Changing a nanobody against a Conexibacter XRE family regulator

The target was an XRE family transcriptional regulator from Conexibacter, possibly a single domain of it: MREPSPYLSAFARTLRRQRRKQDLSQEALADASGVSAKHIGEIERENKEPGITTALRLVDGLEEPLGEFFTRVEDRLRGG

The starting nanobody, numbered sequentially rather than by an antibody scheme, was: EVQLVESGGGLVQPGGSLRLSCAASGGLSSIRILGWFRQAPGKEREFVAAISIRHGRTAYADSVKGRFTISADNSKNTAYLQMNSLKPEDTAVYYCAKDEDDTWVDWGQGTLVTVSS

Backbone model:
Amino acid sequence: MREPSPYLSAFARTLRRQRRKQDLSQEALADASGVSAKHIGEIERENKEPGITTALRLVDGLEEPLGEFFTRVEDRLRGG
Amino acid sequence: EVQLVESGGGLVQPGGSLRLSCAASGGLSSIRILGWFRQAPGKEREFVAAISIRHGRTAYADSVKGRFTISADNSKNTAYLQMNSLKPEDTAVYYCAKDEDDTWVDWGQGTLVTVSS
């Protein structure tokens, strides 16, 4: 099994955590972001790396400022 | 385990309206996210709508946006799907389910909606 990149892992885990904290299903995030629920699932399972536009659309679909989301991503990249 | 029971299906003319109910025997407040799905004959089950029980945020499939409204009434432990401007393409068995760890579980038995002249 190939390990995903630390950048994908940090993004995917932050996305899943913030989505779940807001009680959003993958289908609800799909509605809010315009990214398919299947694609969201693949990204969150770290099976597919999103392009920059897809990543930004997903974060924009959350009820959280873009900058704060990526601060969380940075925290994960630094170990935590 | 929550038992979910759908009701309110029936025969309706195109352009008509119908309201489905999803009664949660274990209580609606124990559910994070409740969803409606539908399955037409010979097709895969598809997502229709979802609601966050605690937060009230809703989501809809593109095919039903603007026509269907999902809601929940915690005092009656029931979620609803108001279906307006119905089309023959909406003909399906409608199911409700709850999200548990990103998996839809506790599916009801379904209620048949037929949209036909």

All structures and binding changes here are computational predictions, not experimental observations.

1. The first mutant, R57Y in the nanobody's CDR2, ranked far worse than the starting design, our initial baseline. Arg57 had packed against the target's Leu24 and Glu63, hydrogen-bonded to the backbone of Gly61 and formed a salt bridge with Glu63. With tyrosine there, the complex could not be modelled with confidence. A neutral ring cannot supply that salt bridge, so the charge and reach of arginine probably both mattered.

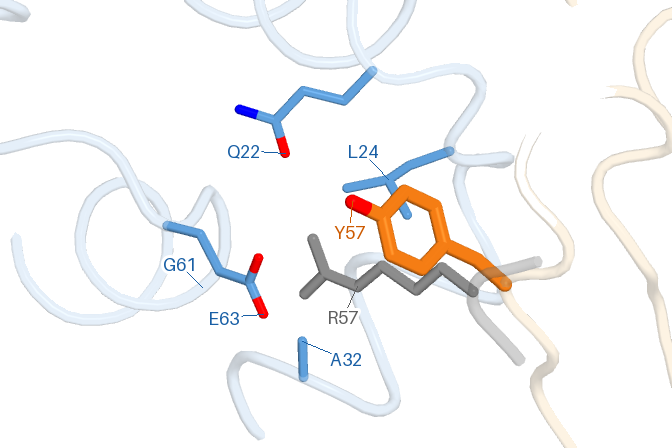
R57Y near the target's Leu24, Gly61 and Glu63, with the old side chain in gray, the new one in orange and target residues in blue. Only one of the repeated predictions is pictured each time, with dashes for its possible hydrogen bonds; the text goes by what most predictions agree on, which may be fewer bonds.

2. H55Y, also in CDR2, came out ahead in the prediction. His55 had rested against the target's Asp23 and hydrogen-bonded to it. Tyr55 gave up that bond but lay against both Asp23 and Gln22, and the broader packing of the larger ring may have more than repaid the loss. This mutant became the baseline.

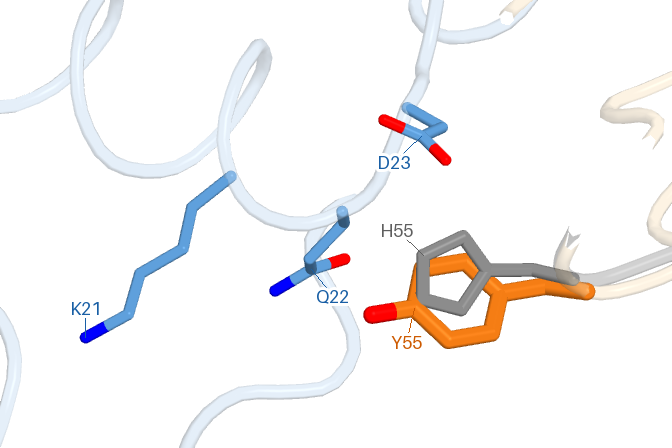
H55Y beside the target's Lys21, Gln22 and Asp23.

3. With I33R in CDR1, the nanobody was predicted to bind much more weakly. Ile33 had sat against the target loop formed by Asp23, Leu24 and Ser25, whereas the mutant had no reliable placement. Arginine might seem a good partner for Asp23, but a long, charged side chain was probably a poor substitute for a compact hydrophobic one in this spot. Ile33 stayed.

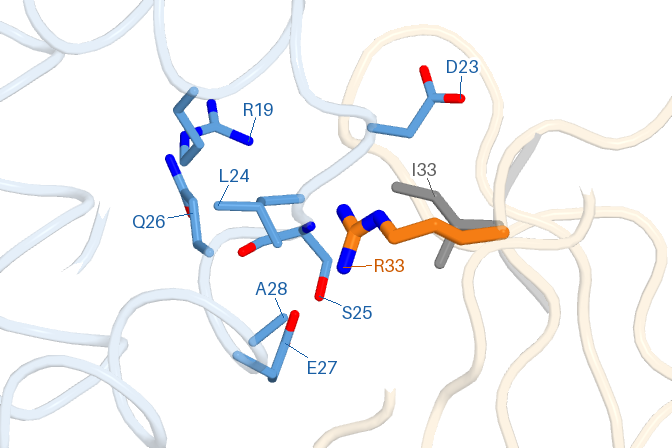
I33R laid onto the earlier design's pose, near the target's Asp23, Leu24 and Ser25.

4. Two CDR2 changes, S52Y and R54K, together ranked far worse than the baseline. Ser52 had only grazed the target's Asp23, while Arg54 formed a salt bridge with it. How the mutant would sit was uncertain. Tyrosine may have been too bulky, or lysine may have met Asp23 less well than arginine did, but the pair could not tell us which. Neither change was kept.

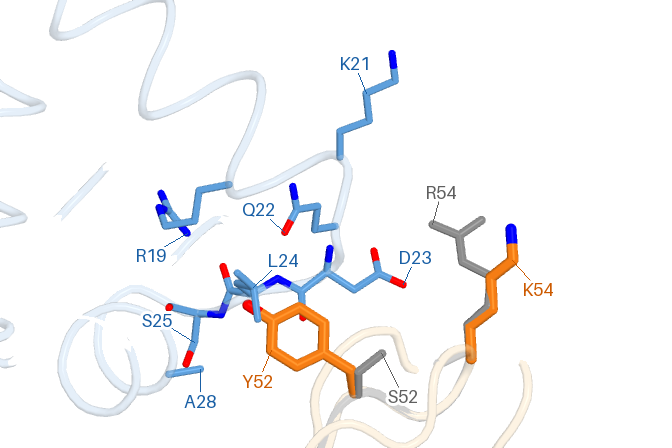
S52Y and R54K laid onto the earlier design's pose, near the target's Gln22, Asp23 and Leu24.

5. T58K, in CDR2, came out about level in the prediction. Thr58 had made only marginal contact with the target's Asp31, and so did Lys58. The added positive charge found no salt bridge, presumably because this position lay at the fringe of the interface. The baseline was unchanged.

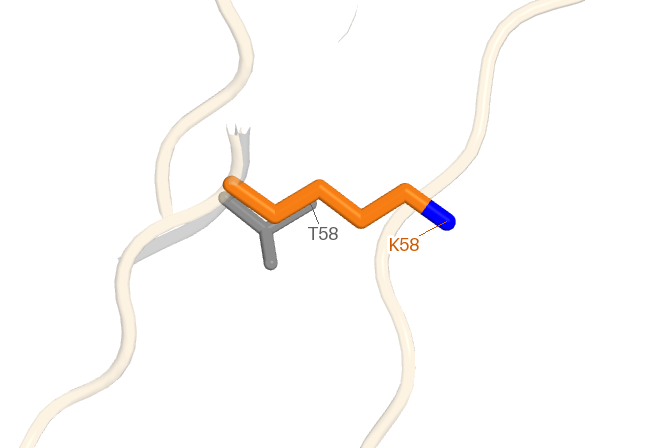
T58K, with no target residue close enough to be drawn.

6. Combining I33F in CDR1 with D102N in CDR3 left the mutant far behind in the prediction. Ile33 had packed on the target's loop from Asp23 to Ser25. Asp102 had formed salt bridges with Arg16, Arg19 and Arg20 on a target helix, despite lying near the like-charged Glu44. No dependable binding arrangement emerged. Phenylalanine added bulk and asparagine removed the charge, and either could have been responsible, so both were dropped.

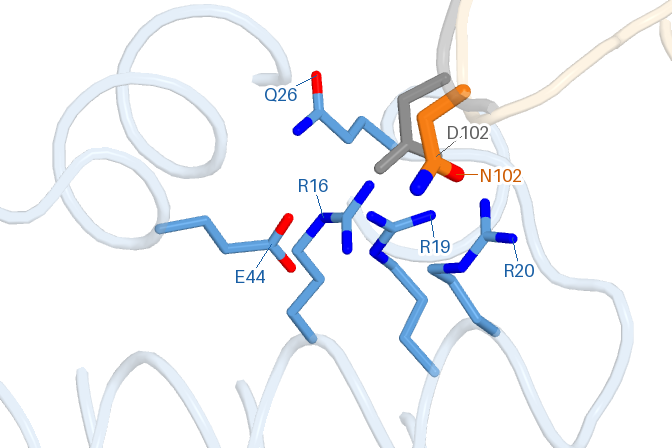
D102N laid onto the earlier design's pose, near the target's Arg16, Arg19, Arg20 and Glu44.

7. R54A, in CDR2, was predicted to bind more weakly than the baseline. The salt bridge from Arg54 to the target's Asp23 disappeared, and the short alanine hardly reached that residue. The charge pair therefore seemed to contribute, although the nanobody could still be placed without it. Arg54 was retained.

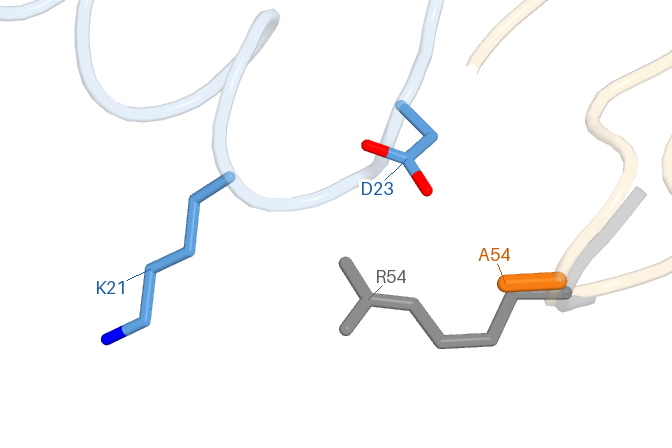
R54A near the target's Lys21 and Asp23.

8. The CDR2 mutant A59K ranked far worse. Ala59 had nestled against Ala28 and Asp31 on a target helix, and with lysine the prediction settled on no trustworthy complex. The nearby acidic residues might have welcomed a positive charge, but there was probably too little room for so long a side chain. The baseline stood.

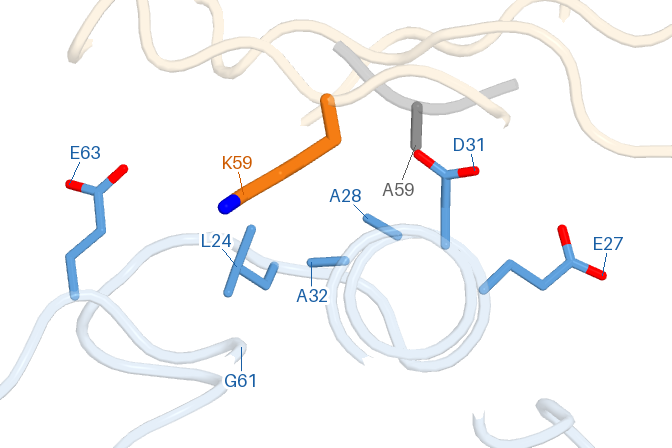
A59K near the target's Glu27, Ala28, Asp31 and Ala32.

9. S52P in CDR2, paired with W104Y in CDR3, was predicted to bind far more weakly. Ser52 had just brushed the target's Asp23, while Trp104 packed against Ser25 and Glu27 and hydrogen-bonded to Glu27. The mutant's position on the target was unresolved. Proline could have distorted CDR2, and tyrosine offers a smaller ring with its hydrogen-bond donor in a different place. Their effects could not be separated, and neither was carried forward.

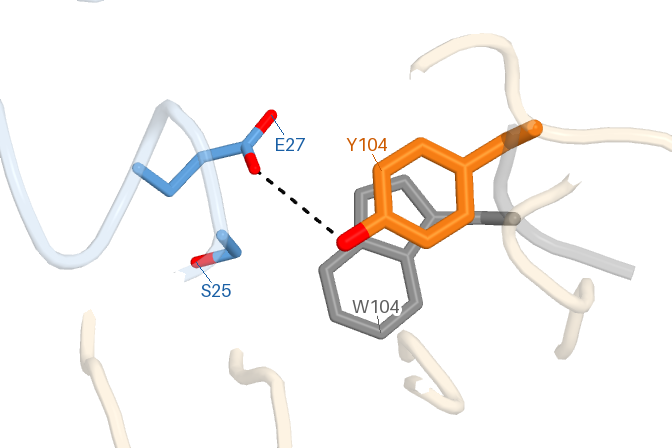
W104Y beside the target's Ser25 and Glu27.

10. R32Y in CDR1, with V105D in CDR3, ranked about the same as the baseline. Arg32 had packed and formed a salt bridge with the target's Asp23, and had hydrogen-bonded to the backbone of Arg20, though this put it near Arg20's positive charge. Tyr32 merely skimmed Asp23, and position 105 had no steady target contact either way. Elsewhere in the nanobody, Ser52 gained packing and a hydrogen bond with Asp23, and Asp99 replaced Asp101 in a salt bridge to Arg20. Gains and losses may have cancelled, and the baseline was kept.

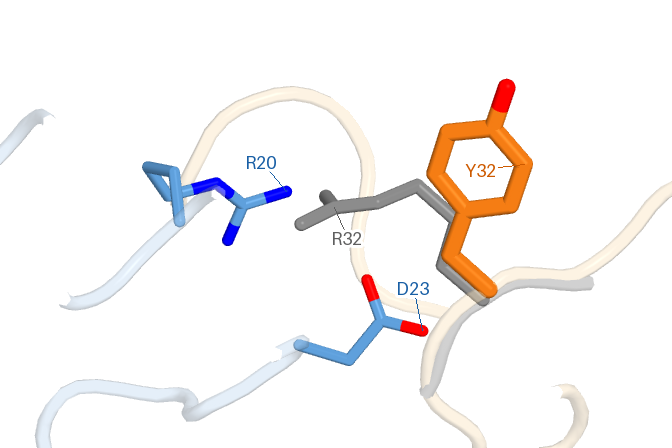
R32Y near the target's Arg20 and Asp23.

11. S52T, on its own in CDR2, fell far behind in the prediction. Ser52 had scarcely touched the target's Asp23, yet adding a methyl group left no convincing model of the complex. So light a contact did not explain the result. Perhaps this position needed a small, unbranched residue to preserve the loop's shape, which would also fit the mutants containing tyrosine and proline there. Serine remained.

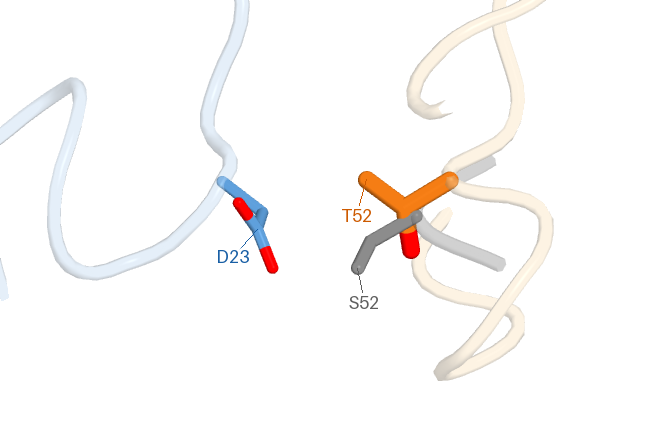
S52T beside the target's Asp23.

12. The CDR3 change D102E gave a mutant that ranked far worse. Asp102 had engaged the target's Arg16, Arg19 and Arg20, and although glutamate kept the negative charge, the nanobody could no longer be placed reliably. Charge alone was evidently not enough. The extra methylene may have pushed the carboxylate out of register with the arginines, or toward the target's Glu44. Asp102 stayed.

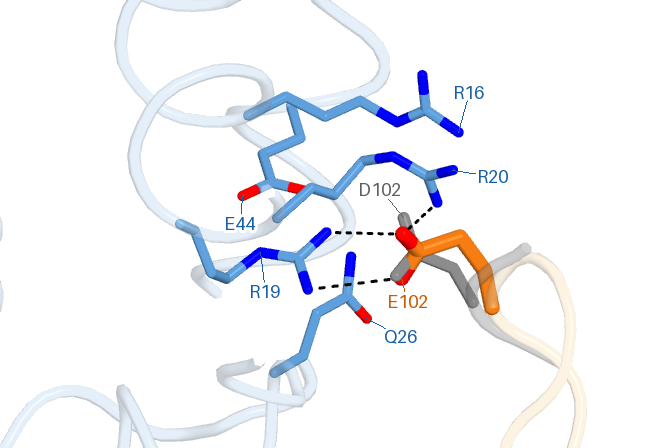
D102E near the target's Arg16, Arg19, Arg20 and Glu44.

13. With R32K in CDR1, the nanobody was predicted to bind more tightly. Lys32 only lightly touched the target's Asp23, giving up arginine's salt bridge there and its hydrogen bond to the Arg20 backbone, but also escaping the like-charge encounter with Arg20. Once again the nanobody's Asp99 took over from Asp101 in pairing with Arg20. Relief of repulsion may have helped, but the mutant with Tyr32 and Asp105 had shown the same relief without a gain, so the contacts did not fully explain the difference. This mutant became the baseline.

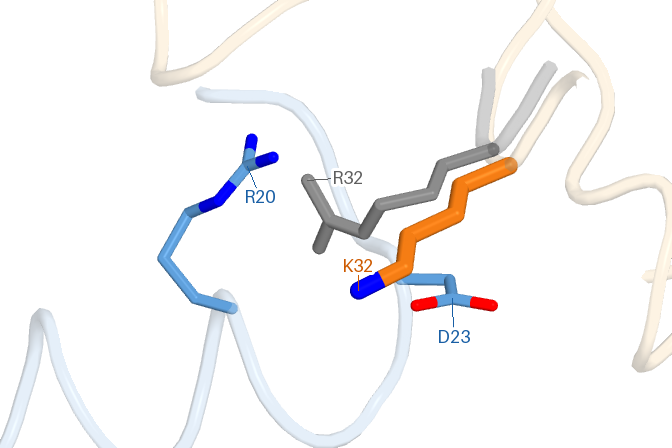
R32K near the target's Arg20 and Asp23.

14. A59G in CDR2, together with T103N in CDR3, ranked better than that baseline. Where Ala59 had packed on the target's Ala28 and Asp31, Gly59 barely met them, and neither residue at position 103 made steady contact. Meanwhile the nanobody's Arg57 gained a hydrogen bond to the target's Gln22. Removing the methyl group may have let CDR2 settle differently, consistent with the crowding inferred for lysine, but neither change could be credited alone. Both entered the baseline.

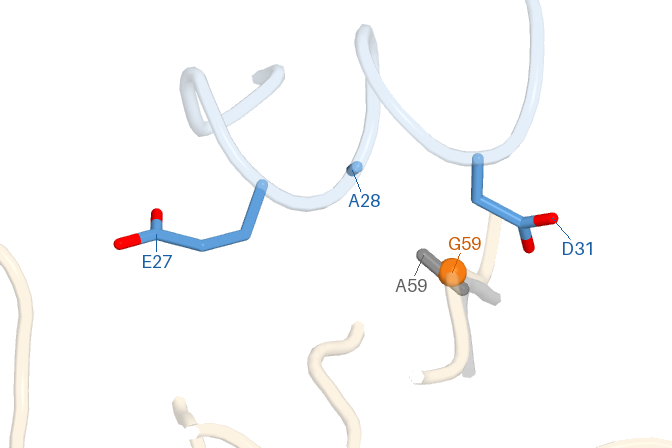
A59G near the target's Glu27, Ala28 and Asp31.

15. Y55N in CDR2, with D102W in CDR3, came out far behind in the prediction. Tyr55 had covered the target's Gln22 and Asp23, while Asp102 bridged to Arg16, Arg19 and Arg20 and now also packed against Arg20. The mutant yielded no credible binding geometry. It had lost an aromatic surface at one site and traded a small acid for a large neutral ring at the other, and either might have sufficed. Both changes were discarded.

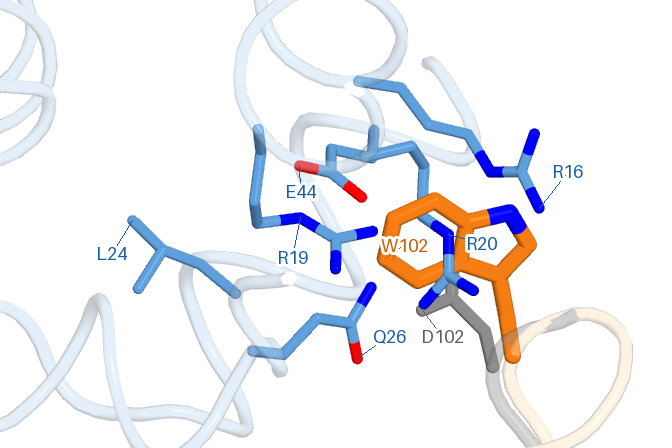
D102W laid onto the earlier design's pose, near the target's Arg16, Arg19, Arg20 and Glu44.

16. D99F, in CDR3, ranked worse than the baseline. Asp99 had formed a salt bridge with the target's Arg20, whereas Phe99 packed against Ser25. The nanobody's Asp101 resumed its pairing with Arg20, but Asp102 lost its packing on that residue. The new ring contact apparently did not make up for removing an acid from this basic patch, and Asp99 was retained.

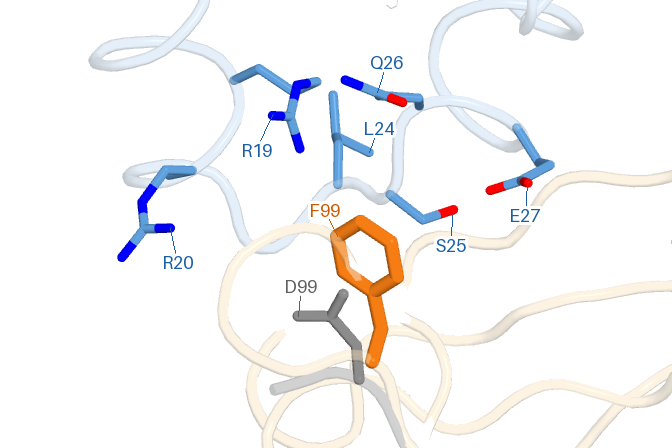
D99F near the target's Arg19, Arg20 and Ser25.

The best design overall was mutant 14, carrying R32K, H55Y, A59G and T103N. It ranked far better than the start, although its predicted interface was only moderately confident.

Its sequence was: EVQLVESGGGLVQPGGSLRLSCAASGGLSSIKILGWFRQAPGKEREFVAAISIRYGRTGYADSVKGRFTISADNSKNTAYLQMNSLKPEDTAVYYCAKDEDDNWVDWGQGTLVTVSS

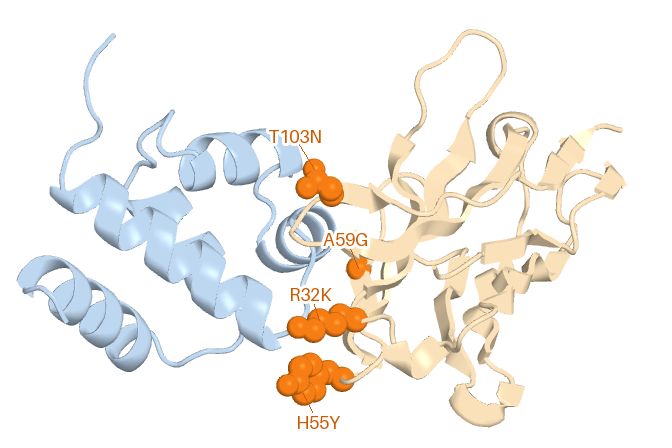
The final complex, with the target in pale blue, the nanobody in pale orange and the side chains that differ from the start as orange spheres.

So what did this target want from a binder? The predictions favored acidic side chains in CDR3, with Asp99, Asp101 and Asp102 facing the target's Arg16, Arg19 and Arg20, and specifically the short aspartate at 102. Around the target's stretch from Gln22 to Ser25, they favored compact Ile33, small Ser52, positively charged Arg54 and aromatic Tyr55, with lysine preferred to arginine at 32. Arg57 supplied the long, basic side chain that reached the target's Gln22, Gly61 and Glu63. In the final model, Trp104 and the framework's Phe47 also packed on the target's Glu27, while the framework's Lys65 and the backbone of Tyr60 held Asp31, though none of these was tested alone.

The predictions argued against enlarging positions 33, 52 and 59, against lengthening the acid at 102, and against giving up the charges at 54, 57 and 99. An opposite charge nearby on the target was not reason enough to add a lysine or arginine: the side chain apparently also needed the room and the reach to meet it.